Shaping a minibinder for a GNAT family acetyltransferase

The target is a GNAT family N-acetyltransferase. Its site combines a helix bearing Arg158, Tyr159 and Leu162, an acidic patch at Asp45 and Asp86, and a hydrophobic stretch around Phe268.

Target sequence: MPATPLTPAPATPAAPGTPVAPTAAPAPVAPATPDAPRYVPSIADSEDQIRAAQRLRFQVFGEEMGAALDTPVPGHDIDAFDALADHLIITDTASGDVVGTYRLIPPGRTERSYSDGEFDLAALRPLRSATVEAGRSCVHPDHRSGAVINLMWSALARYVLLSGHRYLAGCASVPLADGGTAAASAWLLGTAKHVSPPELRVHPHRPWTPGERAGHRPSYADLPPLLRGYLRLGAWMCGAPAHDPEFDSADFFVLLDTERLSDRHRRFFLGDAERGHAAQGRGV

Starting binder, 63 residues: GLTEEELEKMTFEELLAIARKLRSSTDKDEMHVFRTTLRILGERLFKRFPSHEEETRKFFDEG

Structure prediction before any mutation:
């Protein structure tokens, strides 16, 4: 069977756009006060933490979204890529629960990526040794006010930049439950404003087409927040989306070249105090 | 291998070199060192930029 989508459906109520202002920054390792930050990003470093991410994925993808997950362990979303991945997690310090996760597969861990199941990636083969594949991201439904997704973004960007990888890629899923309106917006905006160069185009094994969606103007507000975030960073949409009938989604292949990050974006993630590392010869 | 205590004593540049050396390792011990190194690097960036959550919000609100 084809691989399931790499990215989960975004937080359902994406229409108003902006997240609520984030809470305080994560506390130091040994905080001096009882008011430690609510949420802490990390890379999972124990089997218990990885299992917690897999339970969150099952809750969101299986229980909330209704996907029929093919899993060897009840109550857990697990596939063969999990053992090959670094698992970004956001921990709620109030409950101890993992409430956000992103699966990150750096180059050299596998010859076949998750996205190879949905796309012919032949054009991107020269980039593979410098590309982190990201997917399987989700946020607990009670934690979608913005702080968790924003920490996931900053932690993801730092993972890629501090590790020195050039590219971040993966599938961004857009639900079709609305009759395809959001996916048509993604397709129209992607084609008009965010298409990859011709030499970096990929081809879905099972294409989804928007048909004639003449009833709505395309809007960035229709896009899942995660996809909007990628496009704000200058990522490309590398061709037509794949249809994923199991998740009832259109999955767009997204590629971020970190050398295209603006100086403002780079300073945002790495700061001026680490100036020698931000000046690694990139001409964005 | 390198312990967390040893990593905590290293400079930012030394930790970056370790992260980049180990970033694609399939060795379990090296993967642990890589993940610990990234955590320490991240913690140091947060300590230097205490308004990070506000800057993250601005980034996604403003582009």
């Amino acid at each position: 069977m084809p691989a399931t989508p790499l990215t989960p459906a975004p937080a359902t109520p994406a229409a108003p756009g902006t997240p609520v202002a984030p809470t305080a920054a994560p506390a130091p390792v040994a905080p001096a006060t009882p008011d430690a930050p609510r949420y802490v990003p990390s890379i999972a470093d124990s089997e218990d933490q990885i299992r917690a991410a897999q339970r969150l994925r099952f809750q969101v993808f299986g229980e909330e979204m209704g996907a029929a997950l093919d899993t060897p362990v009840p109550g857990h979303d697990i596939d063969a890529f999990d053992a090959l991945a670094d698992h970004l997690i956001i921990t709620d310090t109030a409950s101890g629960d993992v409430v956000g996760t992103y699966r990150l597969i750096p180059p050299g861990r596998t010859e076949r990526s998750y996205s190879d199941g949905e796309f012919d990636l032949a054009a991107l083969r020269p980039l593979r040794s410098a590309t982190v594949e990201a997917g399987r991201s989700c946020v607990h439904p009670d934690h979608r006010s913005g702080a968790v997704i924003n920490l996931m973004w900053s932690a993801l960007a730092r993972y890629v930049l501090l590790s020195g990888h050039r590219y971040l890629a993966g599938c961004a899923s857009v639900p079709l439950a609305d009759g395809g309106t959001a996916a048509a917006s993604a397709w129209l905006l992607g084609t008009a404003k965010h298409v990859s160069p011709p030499e970096l185009r990929v081809h879905p094994h099972r294409p989804w087409t928007p048909g004639e969606r003449a009833g709505h103007r395309p809007s960035y507000a229709d896009l899942p927040p995660l996809l909007r975030g990628y496009l704000r960073l200058g990522a490309w949409m590398c061709g037509a989306p794949a249809h994923d009938p199991e998740f009832d989604s259109a999955d767009f292949f997204v590629l971020l070249d970190t050398e295209r990050l603006s100086d403002r974006h780079r300073r945002f993630f790495l700061g001026d105090a680490e100036r020698g590392h931000a000046a690694q010869g990139r001409g964005v | 291998g390198l312990t967390e205590e040893e990593l905590e004593k290293m400079t930012f540049e030394e930790l970056l070199a370790i992260a980049r050396k180990l970033r694609s390792s399939t060795d379990k011990d090296e993967m642990h060192v890589f993940r610990t190194t990234l955590r320490i690097l991240g913690e140091r960036l947060f300590k230097r930029f205490p308004s990070h959550e506000e800057e993250t919000r601005k980034f996604f609100d403003e582009g």

All structures and binding effects here come from computation, not measurement. Each round edits the baseline, the best design so far, and swaps always name binder residues.

In helix 2, binder Arg23 hydrogen-bonds to the backbone of target Ser163 and Gly164. Does R23E tend to improve or spoil predicted binding? It spoils it badly, leaving no reliable pose. Glutamate cannot donate hydrogen bonds as arginine does, which may explain the loss.

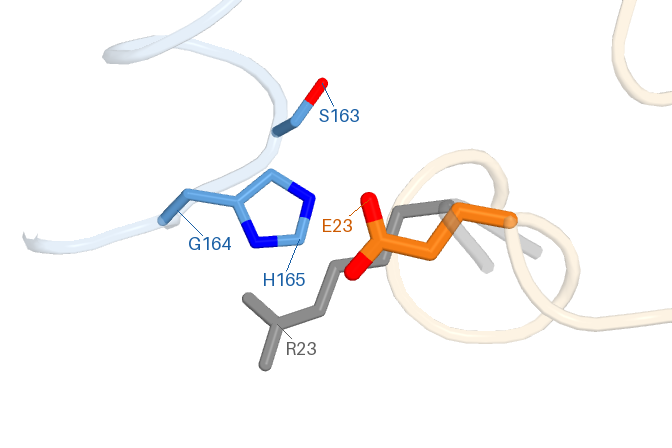
R23E, overlaid on the earlier pose, near target Ser163, Gly164 and His165, with the old side chain gray, the new orange and target residues blue. Dashes in these pictures mark polar contacts in a single prediction; a bond that most other predictions lack is treated as absent in the text.

Binder Glu13 bonds to target His277, loop residues Ser24 and Ser25 bond to Pro107 and Arg109, and Pro50 has no steady partner. Are E13Q, S24Y, S25E and P50L likely to harm binding? Yes, the prediction is worse. Tyr24 rests on target Pro107 and His165, but all three hydrogen bonds vanish and the pose shifts, plausibly from lost anchoring.

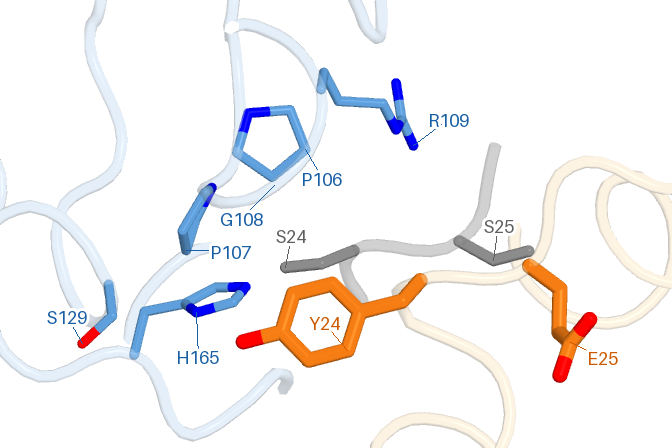
S24Y and S25E near target Pro107, Arg109 and His165.

Binder Arg20 and Arg23 reach the target backbone from Leu161 to Gly164. In which direction do R20Q and R23S push predicted binding? Upward, and this becomes the baseline. Gln20 lies against target Ser163 and Gly164, while Ser23 bonds to His165 and, through its backbone, Arg109. Smaller polar residues may let helix 2 settle closer.

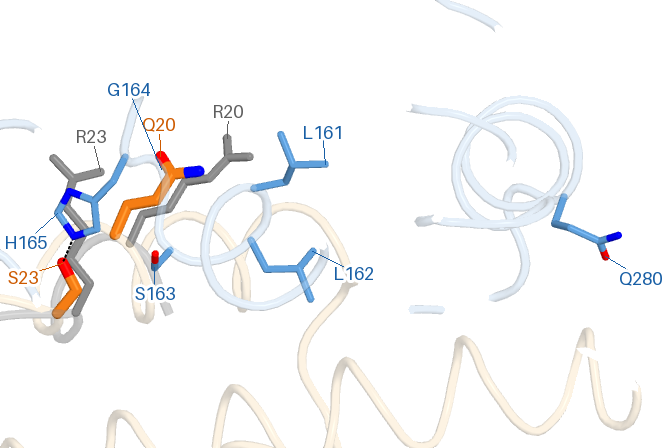
R20Q and R23S along target Leu161 to His165.

Binder Ser23 holds those two bonds, while Arg44 in helix 3 has no lasting contact. Should S23F with R44A leave modelled binding intact, or change it? Change it, much for the worse, with no dependable pose. A ring may crowd this polar spot, though R44A could contribute.

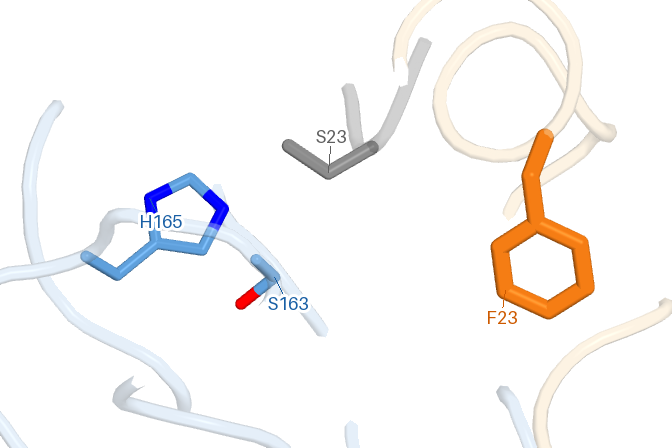
S23F, overlaid on the earlier pose, beside target Ser163 and His165.

In helix 3, binder Phe34 contacts target Asp86, Tyr159 and Ser163, and Arg35 pairs with Asp45 and Asp86. Binder Arg48 and Glu53 only graze the target. Do F34M, R35E, R48H and E53K improve or spoil predicted binding? They spoil it severely, and no convincing complex forms. An acid facing two aspartates is the likeliest culprit, though it is not tested alone.

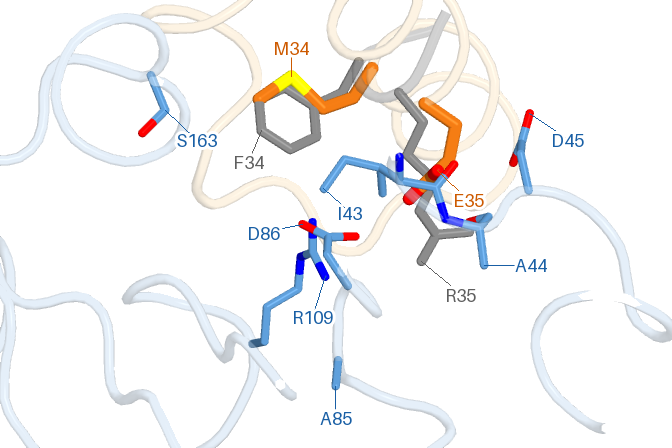
R35E and F34M, overlaid on the earlier pose, near target Asp45, Asp86 and Ser163.

Binder Phe12, in helix 2, touches target Ala273, and Phe34 leans on Tyr159. Are F12Q and F34L likely to be harmful? Yes, the prediction is far worse, with no trustworthy pose. Losing either ring could weaken the interface or the binder's own core.

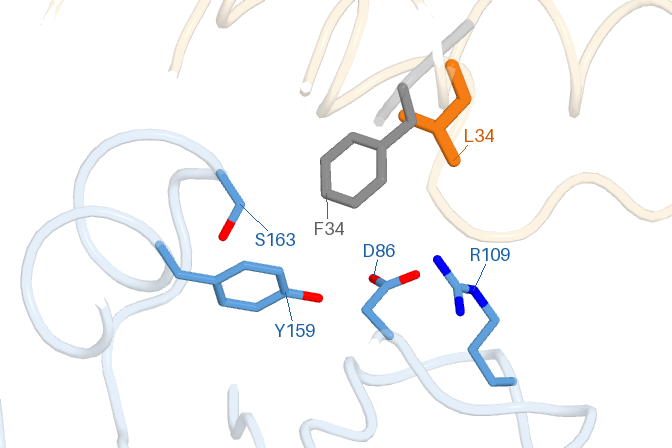
F34L, overlaid on the earlier pose, near target Asp86, Tyr159 and Ser163.

Binder Leu38, in helix 3, sits against target Tyr159. Which way does L38V push predicted binding? Sharply downward. Valine only brushes target Ile43 and Tyr159, and binder Arg35 loses its salt bridge to Asp45. The shorter side chain probably cannot fill the space.

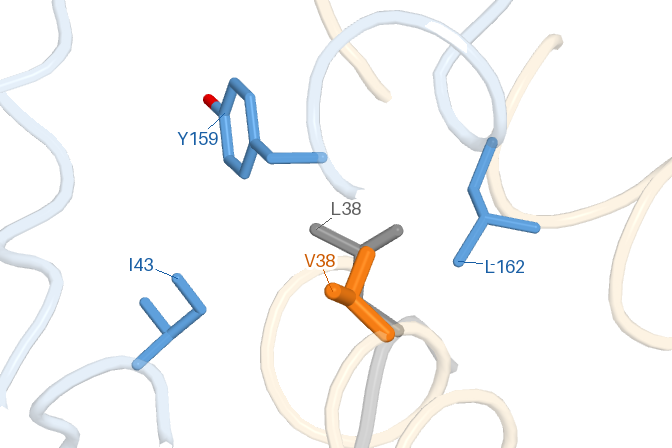
L38V near target Ile43, Tyr159 and Leu162.

Binder Ser23 bonds to target His165, and Phe60 in helix 4 nestles against Asn150, Trp153 and Phe269. Should S23E and F60V preserve modelled binding, or change it? Change it, greatly for the worse, leaving the pose uncertain. Glutamate at 23 has fared poorly before, so the cost of shrinking Phe60 is unclear.

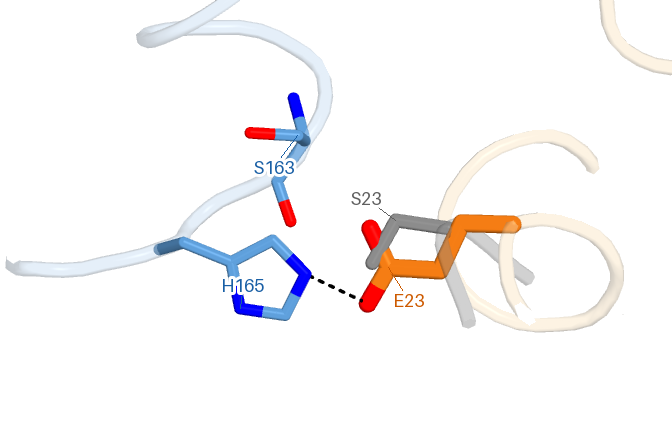
S23E beside target Ser163 and His165.

Binder Ser24 bonds to target Pro107 and Arg35 to the two aspartates, while Met10 and Arg44 lack steady partners. Do M10A, S24Y, R35Q and R44Y improve or spoil predicted binding? They spoil it heavily, and no credible pose emerges. Neutral glutamine cannot form salt bridges, but the other swaps may share the blame.

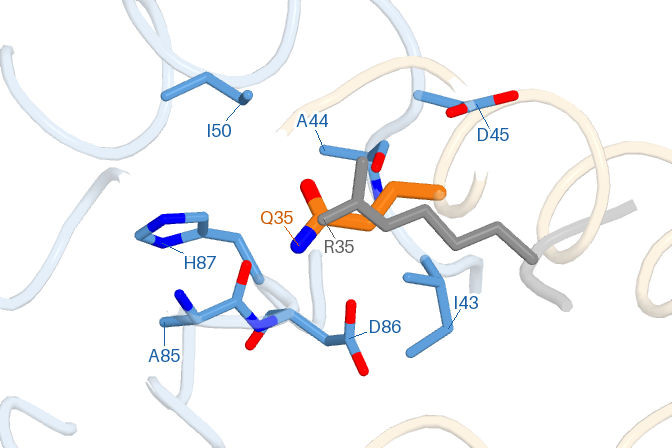
R35Q, overlaid on the earlier pose, near target Ile43, Asp45 and Asp86.

Binder Phe46, in helix 3, lies against target Pro41 and Arg158. Is F46D likely to hurt? No, it is predicted to help, and joins the baseline. Asp46 forms a salt bridge with target Arg158, and binder Leu38 and Leu45 gain contact with Leu162. Charge pairing apparently suits this spot better than a ring.

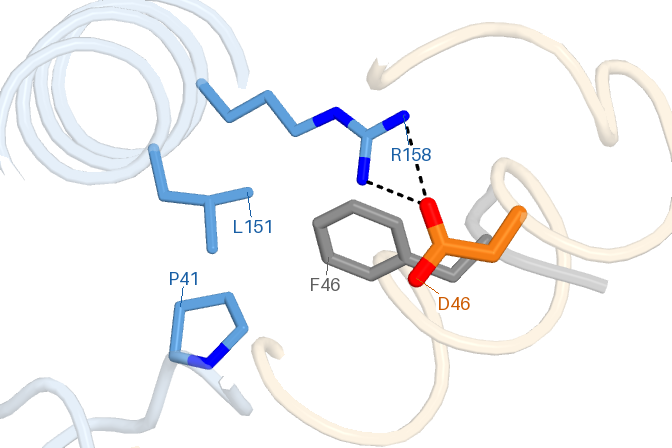
F46D near target Pro41, Leu151 and Arg158.

In helix 4, binder Phe59 contacts target Arg232, Leu233, His265 and Phe268, while Asp61 has no regular partner. Where do F59Y and D61E push predicted binding? Nowhere much, so the baseline stands. Tyr59 gains a hydrogen bond to target His265 but loses packing against Arg232 and Leu233, perhaps an even trade.

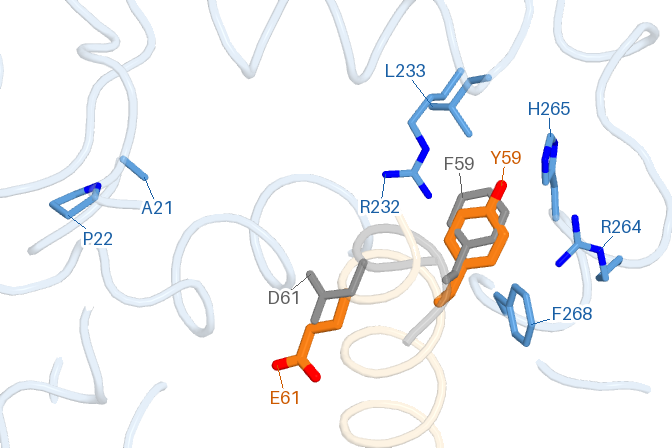
F59Y and D61E near target Arg232, His265 and Phe268.

Binder Gln20 touches target Ser163 and Gly164, His32 bonds to Asp45, Leu45 meets Arg158, Leu162 and Leu270, and Glu53 touches Leu151. Should Q20L, H32K, L45D and E53F leave modelled binding intact? No, it becomes far worse. Binder Asp45 touches only target Ala273, and neither Lys32 nor Arg35 pairs with the target's Asp45. Both lost hydrophobic packing and lost polar bonds probably matter.

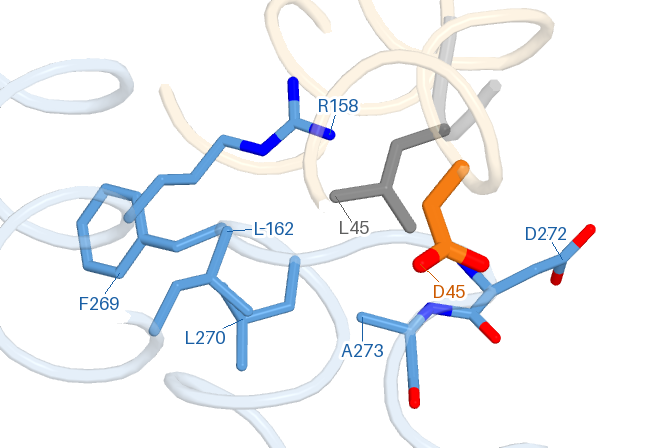
L45D near target Arg158, Leu162, Leu270 and Ala273.

Binder Phe59 still packs around target His265 and Phe268, and Asp61 remains unengaged. Do F59M and D61G improve or spoil predicted binding? They seem to do neither, and are not kept. Met59 covers target Arg264, His265 and Phe268, suggesting that a flexible hydrophobic chain can replace the ring.

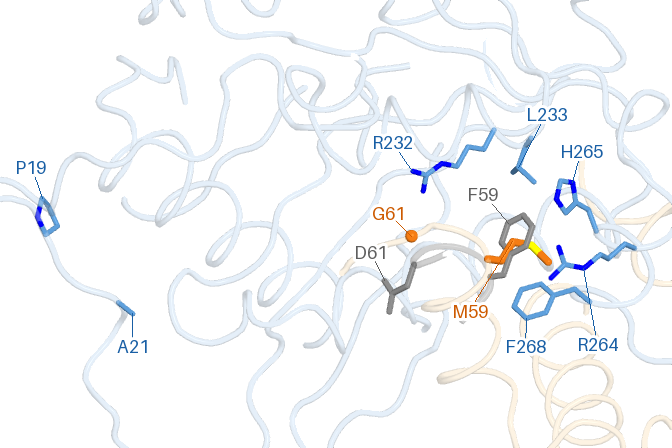
F59M and D61G near target Arg264, His265 and Phe268.

Binder His32 bonds to target Asp45, Arg39 has no steady contact, Gly42 grazes Arg158, and Glu53 touches Leu151. Are H32Q, R39K, G42I and E53I likely to be harmful? No, they are predicted to be beneficial and all carry forward. Gln32 bonds to the backbone of target Asp45, whose salt bridge passes from binder Arg35 to Lys39. Ile53 stays on target Leu151, and Ile42 meets Pro41 and Ile43, plausibly filling a gap. No single swap can take the credit.

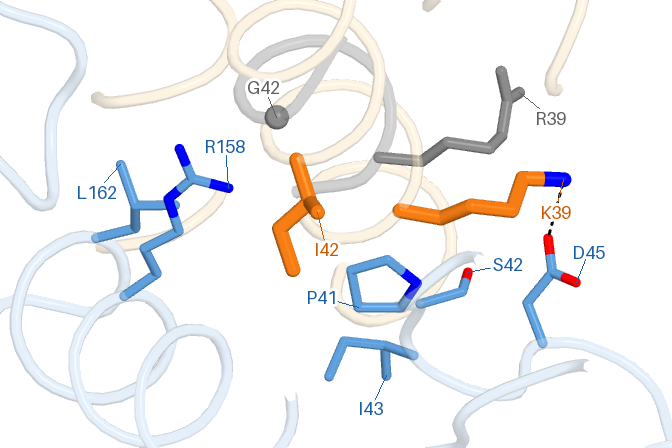
G42I and R39K near target Pro41, Ile43 and Asp45.

Binder Ser51, a loop residue, has no stable partner, while His52 in helix 4 bonds to target Ser154 and touches Arg158 and Phe268. In which direction do S51N and H52P push predicted binding? Upward, giving a new baseline. Asn51 stays unengaged and Pro52 merely skims target Pro37, so their contacts do not explain the gain. Proline may steady the start of the helix.

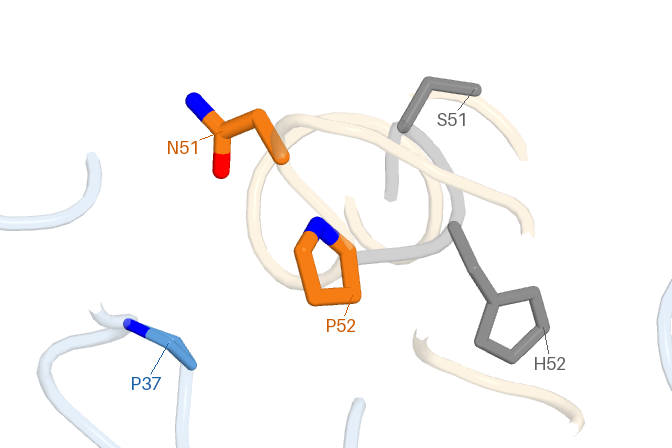
H52P and S51N near target Pro37, with the old binder overlaid on the new pose.

This design is the best overall, predicted to bind far better than the start and with a confident interface. It carries R20Q, R23S, H32Q, R39K, G42I, F46D, S51N, H52P and E53I.

Final binder: GLTEEELEKMTFEELLAIAQKLSSSTDKDEMQVFRTTLKILIERLDKRFPNPIEETRKFFDEG

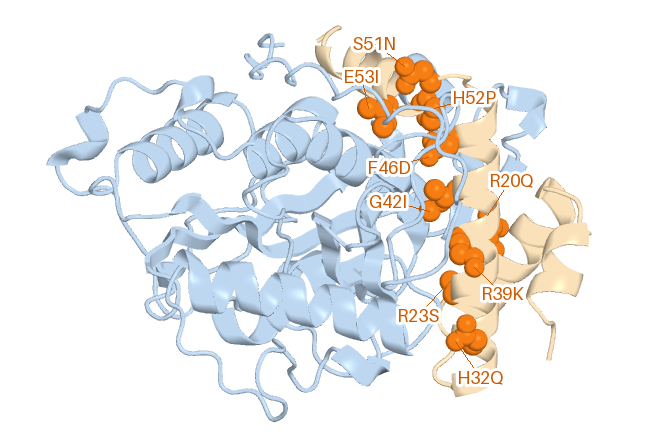
The final complex, with the target pale blue, the binder pale orange and changed side chains as orange spheres.

The predictions favor a hydrophobic face on binder helix 3, with Phe34, Leu38, Ile42 and Leu45 covering target Ile43, Tyr159 and Leu162. Around it they favor complementary charges: binder Arg35 and Lys39 toward target Asp86 and Asp45, and binder Asp46 toward target Arg158. Small polar residues at binder positions 23 to 25 suit target Pro107, Arg109 and His165. Helix 4 supplies large hydrophobic residues at 59 and 60 against target Trp153, Phe268 and Phe269, with phenylalanine, tyrosine or methionine all tolerated at 59.

The predictions argue most directly against glutamate at binder position 23 and against shortening Leu38. From combined swaps, they also discourage rings at 23 or 24, replacing Phe34, removing the positive charge at 35 and putting an acid at 45.